Side-chain swaps in a minibinder for a bacterial ferritin/DPS protein

The target is a bacterial ferritin/DPS domain-containing protein: MEKMITQLNEFLSDLEMFNIKLQNYHWNVVGKGFFTTHEKLEEYYNEIREQIDEIAEHILILGYQPVGTMKEFIENSSIQEAGNEKIKTLNIVEELIHDLQILKQKSIQIKQEAENKCNYETSALMDDYLMNYSKKIWMLNETLK

The starting binder has 63 residues: SLSRIPASFPRPDRRFARYLMAYLRLRREGEAGSPQAQLARYRIDRAIRNGEAEAVLRRIRAQ

This is the structural model for those sequences.
């Protein structure tokens, strides 16, 4: 149980960092495909915000305390922050694919631990996220073609 | 049982199913009076009021 809670809190931290990164990109995107990319970035960070709330509530329902400070999010996360600079659409797409692969791999690891503990509610939560990230990665890869 | 949530269920209904799974596990473990069970129960009740439980409830009734 403690391993899974540690993994969930690391994942929550990754989602928080990714959410801020998506907002930064929403502000700083330039170049071809600006309007579509600008809109998609907002859609994405709204979806990630929903996942943040779901994960934090899930940790509480498991009987544990979610992390909730900027210091903890920065310390726990594997997601690299964006810079304070303009960035071209296709460079954003490449960064998002990389980060979504990190989130996807973390979700798989949590799912495996949840199944090992017969915690089916956590396994089901990870299934939802895996489907979400896989679809996003597919669509972003199509953008690079 | 509720160990499998169909992907075809709407997202709110899949969320309800997870709250129900968590509550039922807590009851089996003797934790029905715990703060986390109360939180799970609150989320269950809210989902029902918001019409976010219908796919799950329909399936349960069909069994």
């Amino acid at each position: 149980m403690e391993k899974m809670i540690t993994q969930l809190n690391e994942f929550l931290s990754d989602l928080e960092m990714f959410n801020i990164k998506l907002q930064n990109y929403h502000w700083n995107v330039v170049g071809k495909g600006f309007f579509t990319t600008h809109e998609k970035l907002e859609e994405y960070y709204n979806e990630i915000r929903e996942q943040i709330d779901e994960i934090a509530e899930h940790i509480l329902i498991l009987g544990y305390q979610p992390v909730g400070t900027m210091k903890e999010f920065i310390e726990n996360s594997s997601i690299q922050e964006a810079g304070n600079e303009k960035i071209k659409t296709l460079n954003i797409v490449e960064e998002l694919i990389h980060d979504l692969q990190i989130l996807k791999q973390k979700s798989i690891q949590i799912k495996q631990e949840a199944e090992n503990k017969c915690n089916y509610e956590t396994s089901a939560l990870m299934d939802d996220y895996l489907m979400n990230y896989s679809k996003k990665i597919w669509m972003l890869n199509e953008t690079l073609k | 049982s509720l160990s499998r949530i169909p992907a075809s269920f709407p997202r709110p209904d899949r969320r309800f199913a997870r709250y129900l799974m968590a509550y039922l596990r807590l009851r089996r473990e003797g934790e029905a009076g715990s703060p986390q069970a109360q939180l799970a129960r609150y989320r269950i009740d809210r989902a029902i009021r918001n019409g976010e439980a219908e796919a799950v409830l329909r399936r349960i009734r069909a069994q």

The site is mostly helical and strongly acidic. The target's Glu50, Glu54 and Glu57 lead toward a nonpolar patch at Leu60 and Ile61, while its Glu115, Glu121, Asp127 and Asp128 accompany a second patch at Tyr120, Ala124 and Leu125. The binder meets this surface with an N-terminal loop and its first two helices.

All structures and binding outcomes here come from computation, not measurement. Each candidate carries swaps in the binder and is compared with the reference, the best design up to that point.

The first candidate changes the binder by A7I and Y19I. What follows for predicted binding is severe impairment. In the reference, loop residue Ala7 rests on the target's Met131, and Tyr19 in helix 1 hydrogen-bonds to the target's Glu57 and lies against Ile61. Isoleucine cannot make that hydrogen bond, but the candidate has no reliable bound arrangement to inspect, and either swap could be responsible.

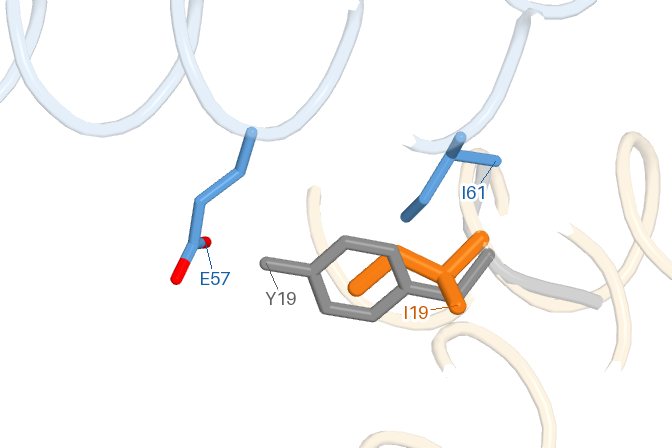
Y19I overlaid on the reference pose near Glu57 and Ile61, with the old side chain gray, the new one orange and target residues blue. Each close-up shows one of several predicted models, with close polar atoms joined by dashes; the text follows the consensus of the predictions, so the two can differ.

From what the model says, R11T, L26N and A40S together greatly diminish binding. Arg11 in helix 1 forms a salt bridge with the target's Glu54, while Leu26 in helix 1 and Ala40 in helix 2 only graze its Ile61. No dependable pose emerges. Removing a positive charge and putting polar groups beside a nonpolar patch could both be costly.

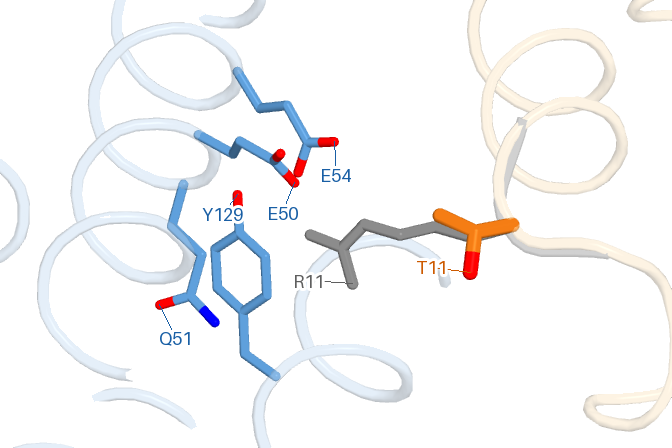
R11T overlaid on the reference pose, near the target's Glu50 and Glu54.

With R43K in place, the binder is predicted to bind the target better. Arg43 in helix 2 both lies against the target's Glu57 and pairs with its charge. Lysine keeps the salt bridge without the packing, and the binder's Tyr19 loses its hydrogen bond to Glu57. These contacts do not explain the gain, though they suggest that charge matters more than bulk here. R43K enters the reference.

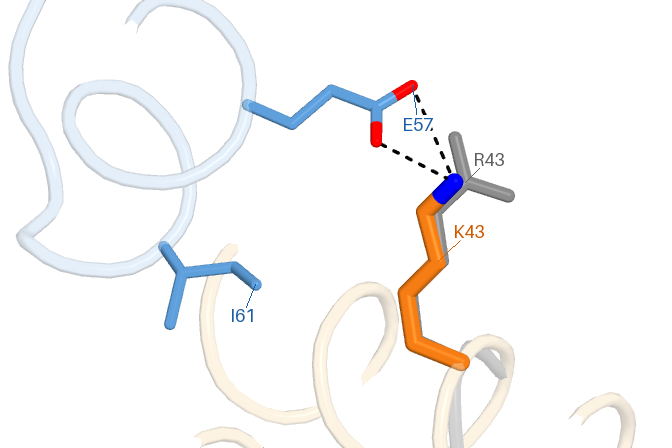
R43K beside the target's Glu57 and Ile61.

The model says R18K sharply weakens the interface. Arg18 in helix 1 stretches over the target's Glu121, Ala124 and Leu125 and forms a salt bridge with Asp128. Lysine retains the charge, yet the binder can no longer be placed with confidence. Charge alone is evidently insufficient here, perhaps because lysine fits the patch poorly.

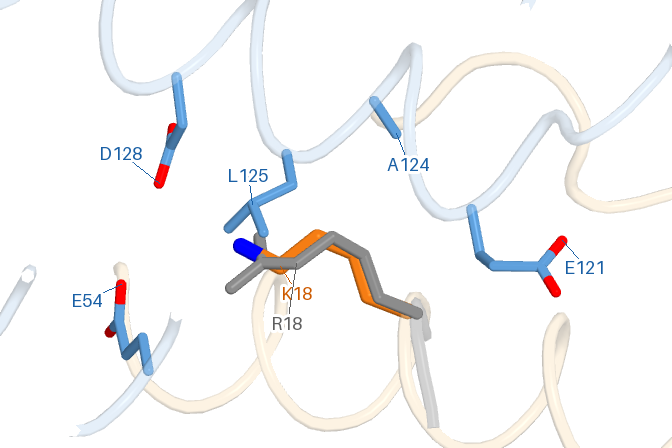
R18K among the target's Glu121, Ala124, Leu125 and Asp128.

Next the binder is changed by R15H and K43M, and its predicted binding is impaired. Arg15 in helix 1 trades its salt bridge with the target's Glu54 for histidine's hydrogen bond and packing. Met43 lies against the target's Glu57 but cannot pair with its charge. Both swaps preserve contact while giving up electrostatic attraction, the likely cost. The reference stands.

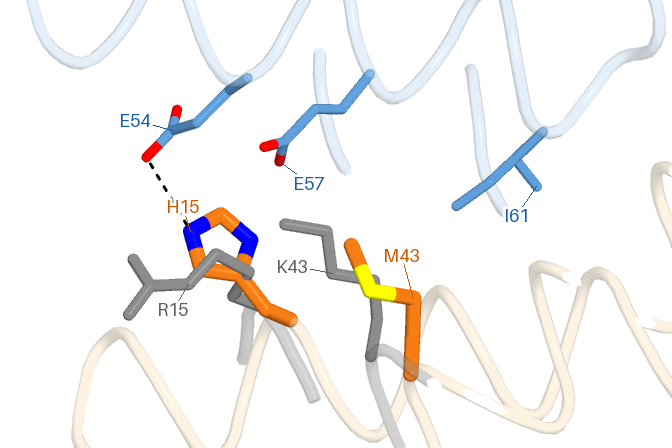
R15H and K43M with the target's Glu54, Glu57 and Ile61.

By the model's account, S3Q and R18I likely enhance binding. Gln3 in the loop touches the target's Tyr120, as serine does. Ile18 still covers the target's Glu121, Ala124 and Leu125, and although it cannot pair with Asp128, the binder's Arg15 takes up that salt bridge. A branched hydrocarbon plausibly suits this patch while a neighbor supplies the charge, but the glutamine may contribute too. Both swaps are kept.

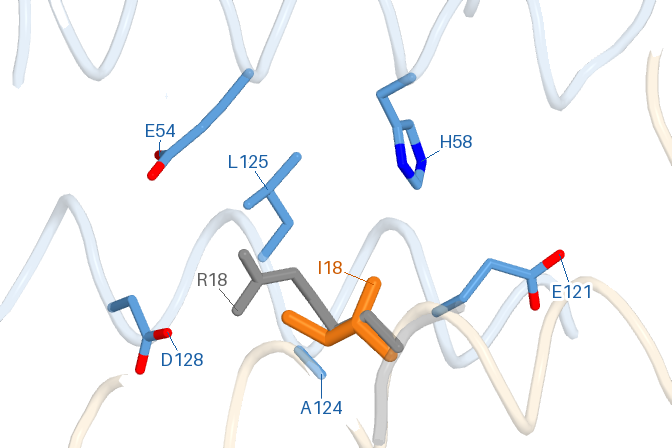
R18I with the target's Glu121, Ala124, Leu125 and Asp128.

With R11K, Y19R and M21N, all in helix 1, the modelled binder holds the target less well. Arg11 by now bridges to the target's Glu50 and Glu54, whereas lysine reaches only Glu50. Arg19 gains a salt bridge to the target's Glu57 but surrenders tyrosine's packing on Ile61. Met21 lies on the target's Tyr120 and Glu121, while asparagine merely brushes Glu121. Lost reach and nonpolar coverage seem to outweigh this and other new contacts.

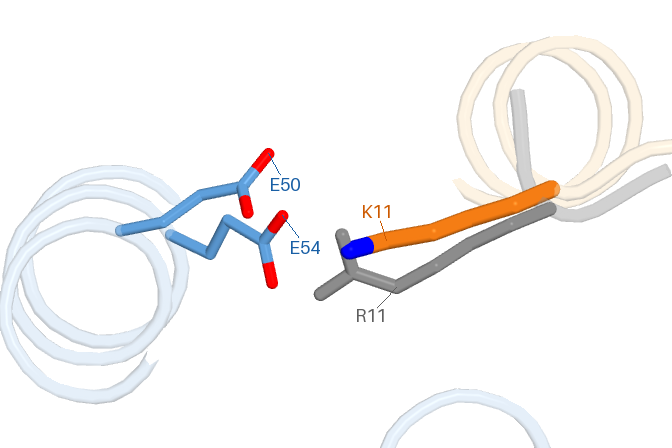
R11K beside the target's Glu50 and Glu54.

The model says F9L and Q36P leave the interface about as strong as before. Neither side chain at loop position 9 has lasting contact with the target. In helix 2, Pro36 sits against the target's Ile61 and Gly63 just as glutamine does, suggesting that the amide is dispensable. The reference is unchanged.

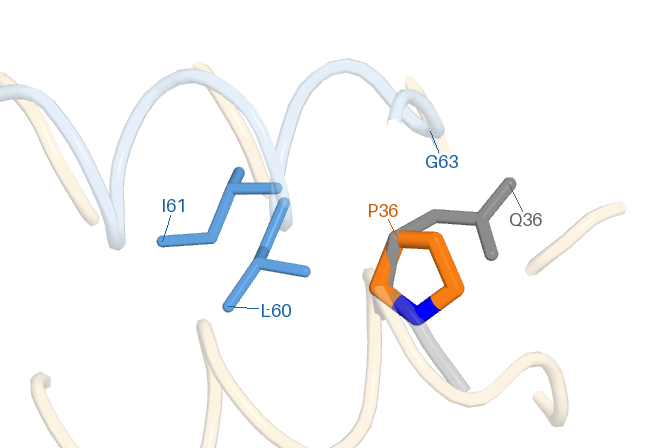
Q36P beside the target's Leu60, Ile61 and Gly63.

The binder is then changed by I5V, M21L and Q36P. The predicted result is enhancement. Val5 in the loop keeps isoleucine's contact with the target's Ala124, Leu21 stays on Tyr120 while easing off Glu121, and Pro36 again meets Ile61 and Gly63. Elsewhere, the binder's Arg4 settles on the target's Tyr120, and Arg14 hydrogen-bonds to the backbone of the target's Ala124. Compact nonpolar side chains may let the binder seat better, though none can be credited alone. All three carry forward.

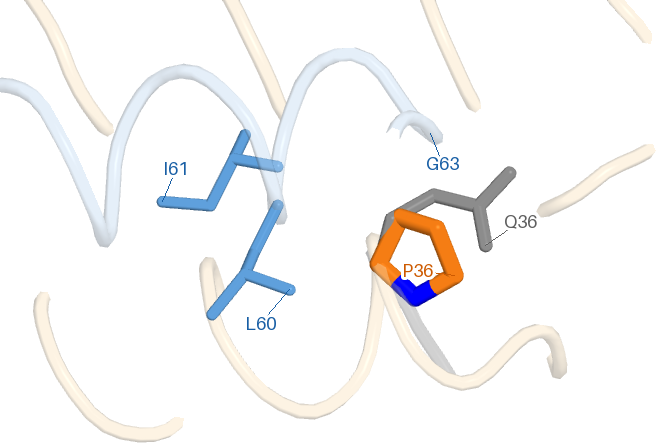
Q36P with the target's Leu60, Ile61 and Gly63.

According to the model, A7K and E52H likely improve binding. Ala7 no longer has a steady partner in the reference, whereas the longer lysine reaches the target's Asp127. Position 52, in helix 3, stays clear of the target with either residue. Both swaps make the binder more positive, which should suit an acidic site, and both join the reference.

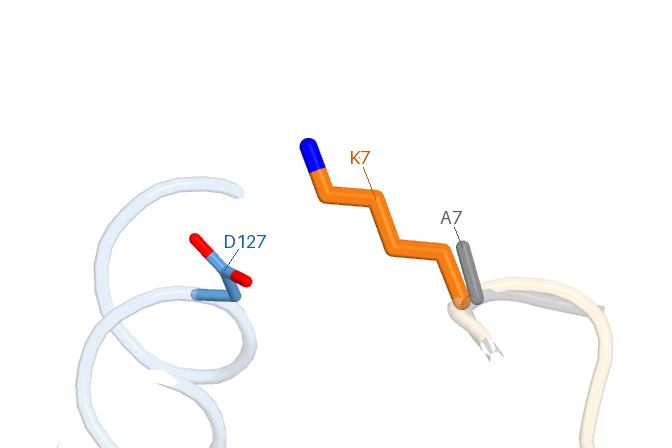
A7K beside the target's Asp127.

With Q3E and V5M in the loop, the binder is expected to bind worse. Glu3 lies more closely on the target's Tyr120 than glutamine does, but brings negative charge toward an acidic surface. Met5 loses valine's contact with the target's Ala124, and the recently gained contacts of the binder's Arg4 and Arg14 disappear. The loop may be poorly seated, despite some gains elsewhere.

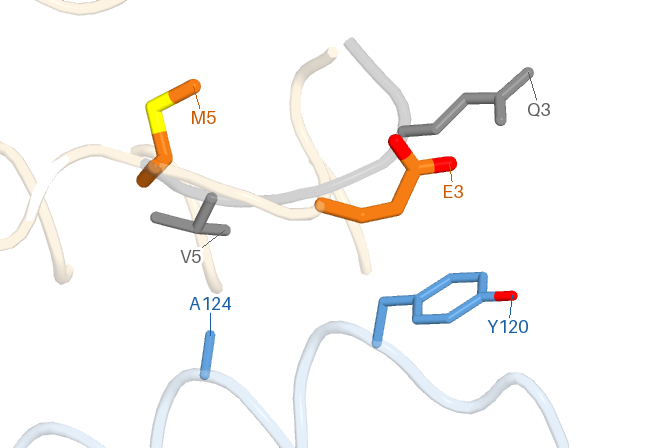
Q3E and V5M with the target's Tyr120 and Ala124.

The model says F9L, P12E and L24Q strengthen the interface. None of these positions, in the loop and helix 1, touches the target steadily before or after. The binder's Arg25 gains a hydrogen bond to the backbone of the target's Cys118, while Lys7 loses its packing on Asp127 and Arg14 its backbone hydrogen bond. The contacts offer no clear explanation, and an effect on the binder's own fold is possible. This candidate becomes the reference.

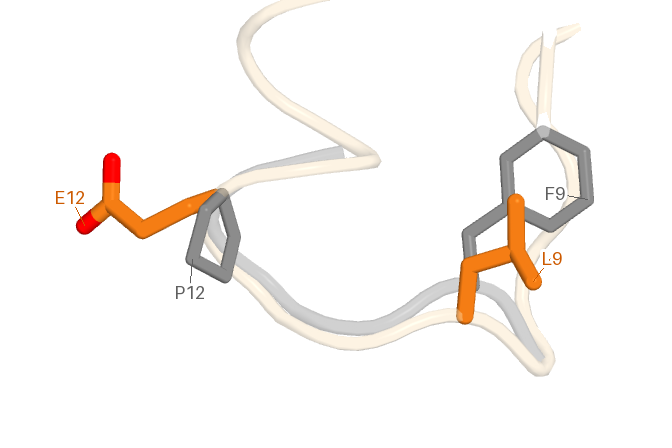
P12E and F9L, with no target residue near enough to be drawn.

The binder is changed by R14N and I18P, and a large impairment of binding is predicted. In the reference, Arg14 pairs with the target's Asp128, and Ile18 covers Glu121, Ala124 and Leu125. The candidate finds no trustworthy pose. Asparagine removes the charge, and proline, lacking a backbone NH, probably distorts helix 1.

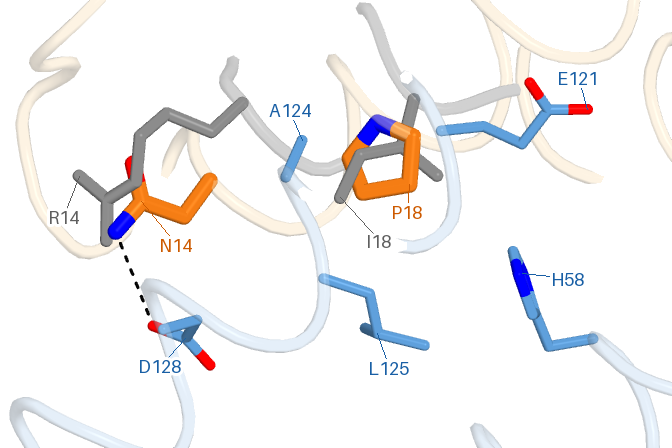
I18P and R14N with the target's Glu121, Ala124, Leu125 and Asp128.

From what the model says, R15N and L26F likely diminish binding a great deal. Arg15 packs and pairs with the target's Glu54 and Asp128, spanning both sides of the site, while the short, neutral asparagine scarcely reaches Glu54. Phe26 makes fuller contact with the target's Ile61 than leucine does, but the binder's Ala40 loses its own contact there. The missing salt bridges are the likelier cause, though crowding may add to it.

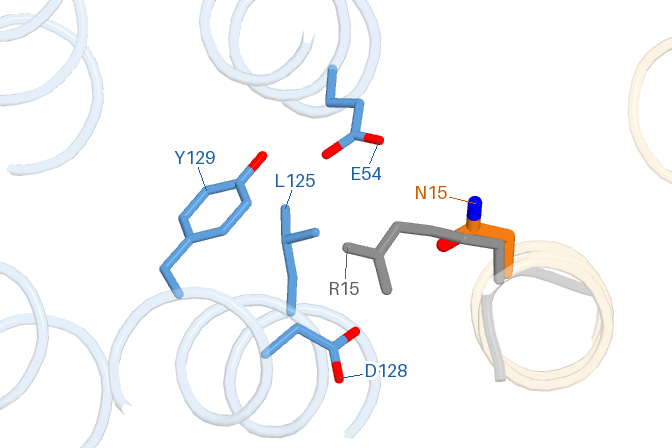
R15N among the target's Glu54, Leu125, Asp128 and Tyr129.

With R4L alone, predicted binding is weaker. Arg4 in the loop forms a salt bridge with the target's Glu115 and rests on Tyr120, and leucine does neither. The binder's Arg25 also loses its hydrogen bond to the target's Cys118. Arginine's length and charge appear to anchor this edge of the interface, so it stays.

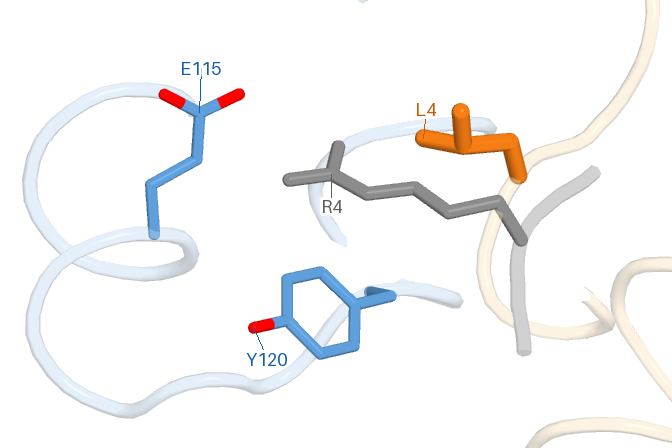
R4L near the target's Glu115 and Tyr120.

The model says R11E, A22M and A40E drastically weaken the interface, leaving no credible pose. Arg11 pairs with the target's Glu50 and Glu54, which should repel a glutamate. Ala22 in helix 1 and Ala40 in helix 2 fit against the target's Glu121 and Ile61 respectively, where larger side chains may not find room. Any of these could account for the loss.

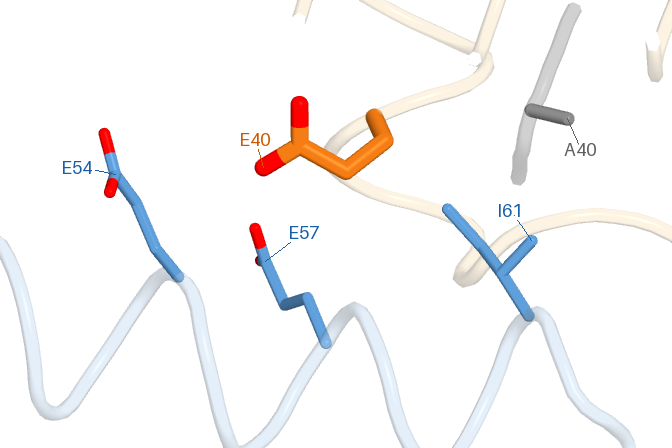
A40E overlaid on the reference pose, near the target's Glu54, Glu57 and Ile61.

The binder is changed by I18V, L26F and P36S. What follows in the prediction is a steep fall in binding. Val18 keeps contact with the target's Glu121 but loses isoleucine's hold on Ala124 and Leu125. Phe26 again presses on the target's Ile61 as the binder's Ala40 loses touch with it. Ser36 stays on Ile61 and adds hydrogen bonds to the target's backbone at Leu60 and Gly63. These apparently cannot offset the thinner packing at position 18, crowding by phenylalanine, or both.

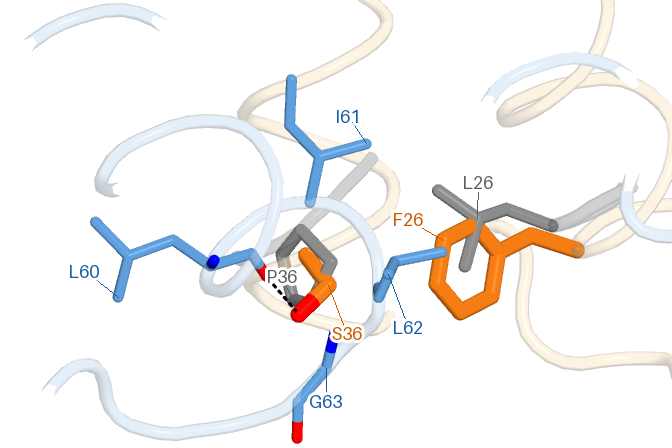
P36S and L26F with the target's Leu60, Ile61, Leu62 and Gly63.

The best design overall is the reference that emerges with F9L, P12E and L24Q: SLQRVPKSLPREDRRFAIYLLAYQRLRREGEAGSPPAQLARYKIDRAIRNGHAEAVLRRIRAQ

It also carries S3Q, I5V, A7K, R18I, M21L, Q36P, R43K and E52H. Its predicted binding is far better than that of the starting binder, and its interface is modelled with confidence.

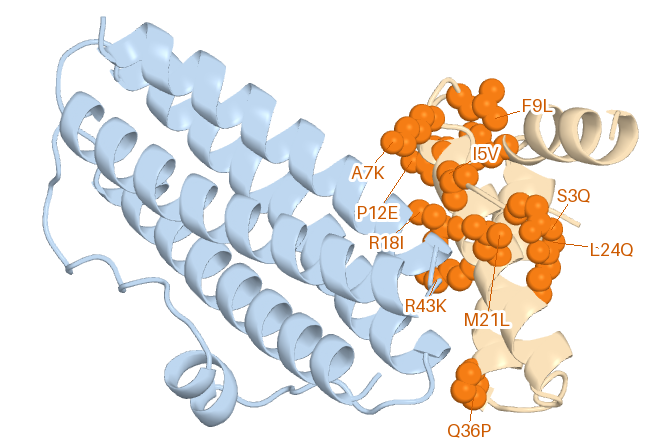
The final complex, with the target pale blue, the binder pale orange and side chains that differ from the start as orange spheres.

The predictions favor long, positive side chains facing the target's carboxylates. In the final model the binder's Arg11 pairs with Glu50 and Glu54, Arg15 with Glu54 and Asp128, Arg14 with Asp128, Arg4 with Glu115, Arg25 with Glu121, and Lys43 with Glu57. Lys7 pairs with Asp127, though its contact varies between models.

Among these charges, the predictions favor well-fitted nonpolar groups. The binder's Ile18 and Val5 cover the patch around the target's Ala124, Leu21 meets Tyr120, and Ala22 fits against Glu121. The binder's Tyr19, Pro36, Leu39 and Ala40 gather around the target's Ile61.

They disfavor removing or reversing the positive charges, and placing lysine, valine or proline at binder position 18. Added bulk at positions 5, 22, 26 and 40 also appears only in weaker candidates. Most of these warnings come from combined swaps, so the firmest predicted preferences are those tested alone: lysine over arginine at 43, arginine over lysine at 18, and arginine over leucine at 4.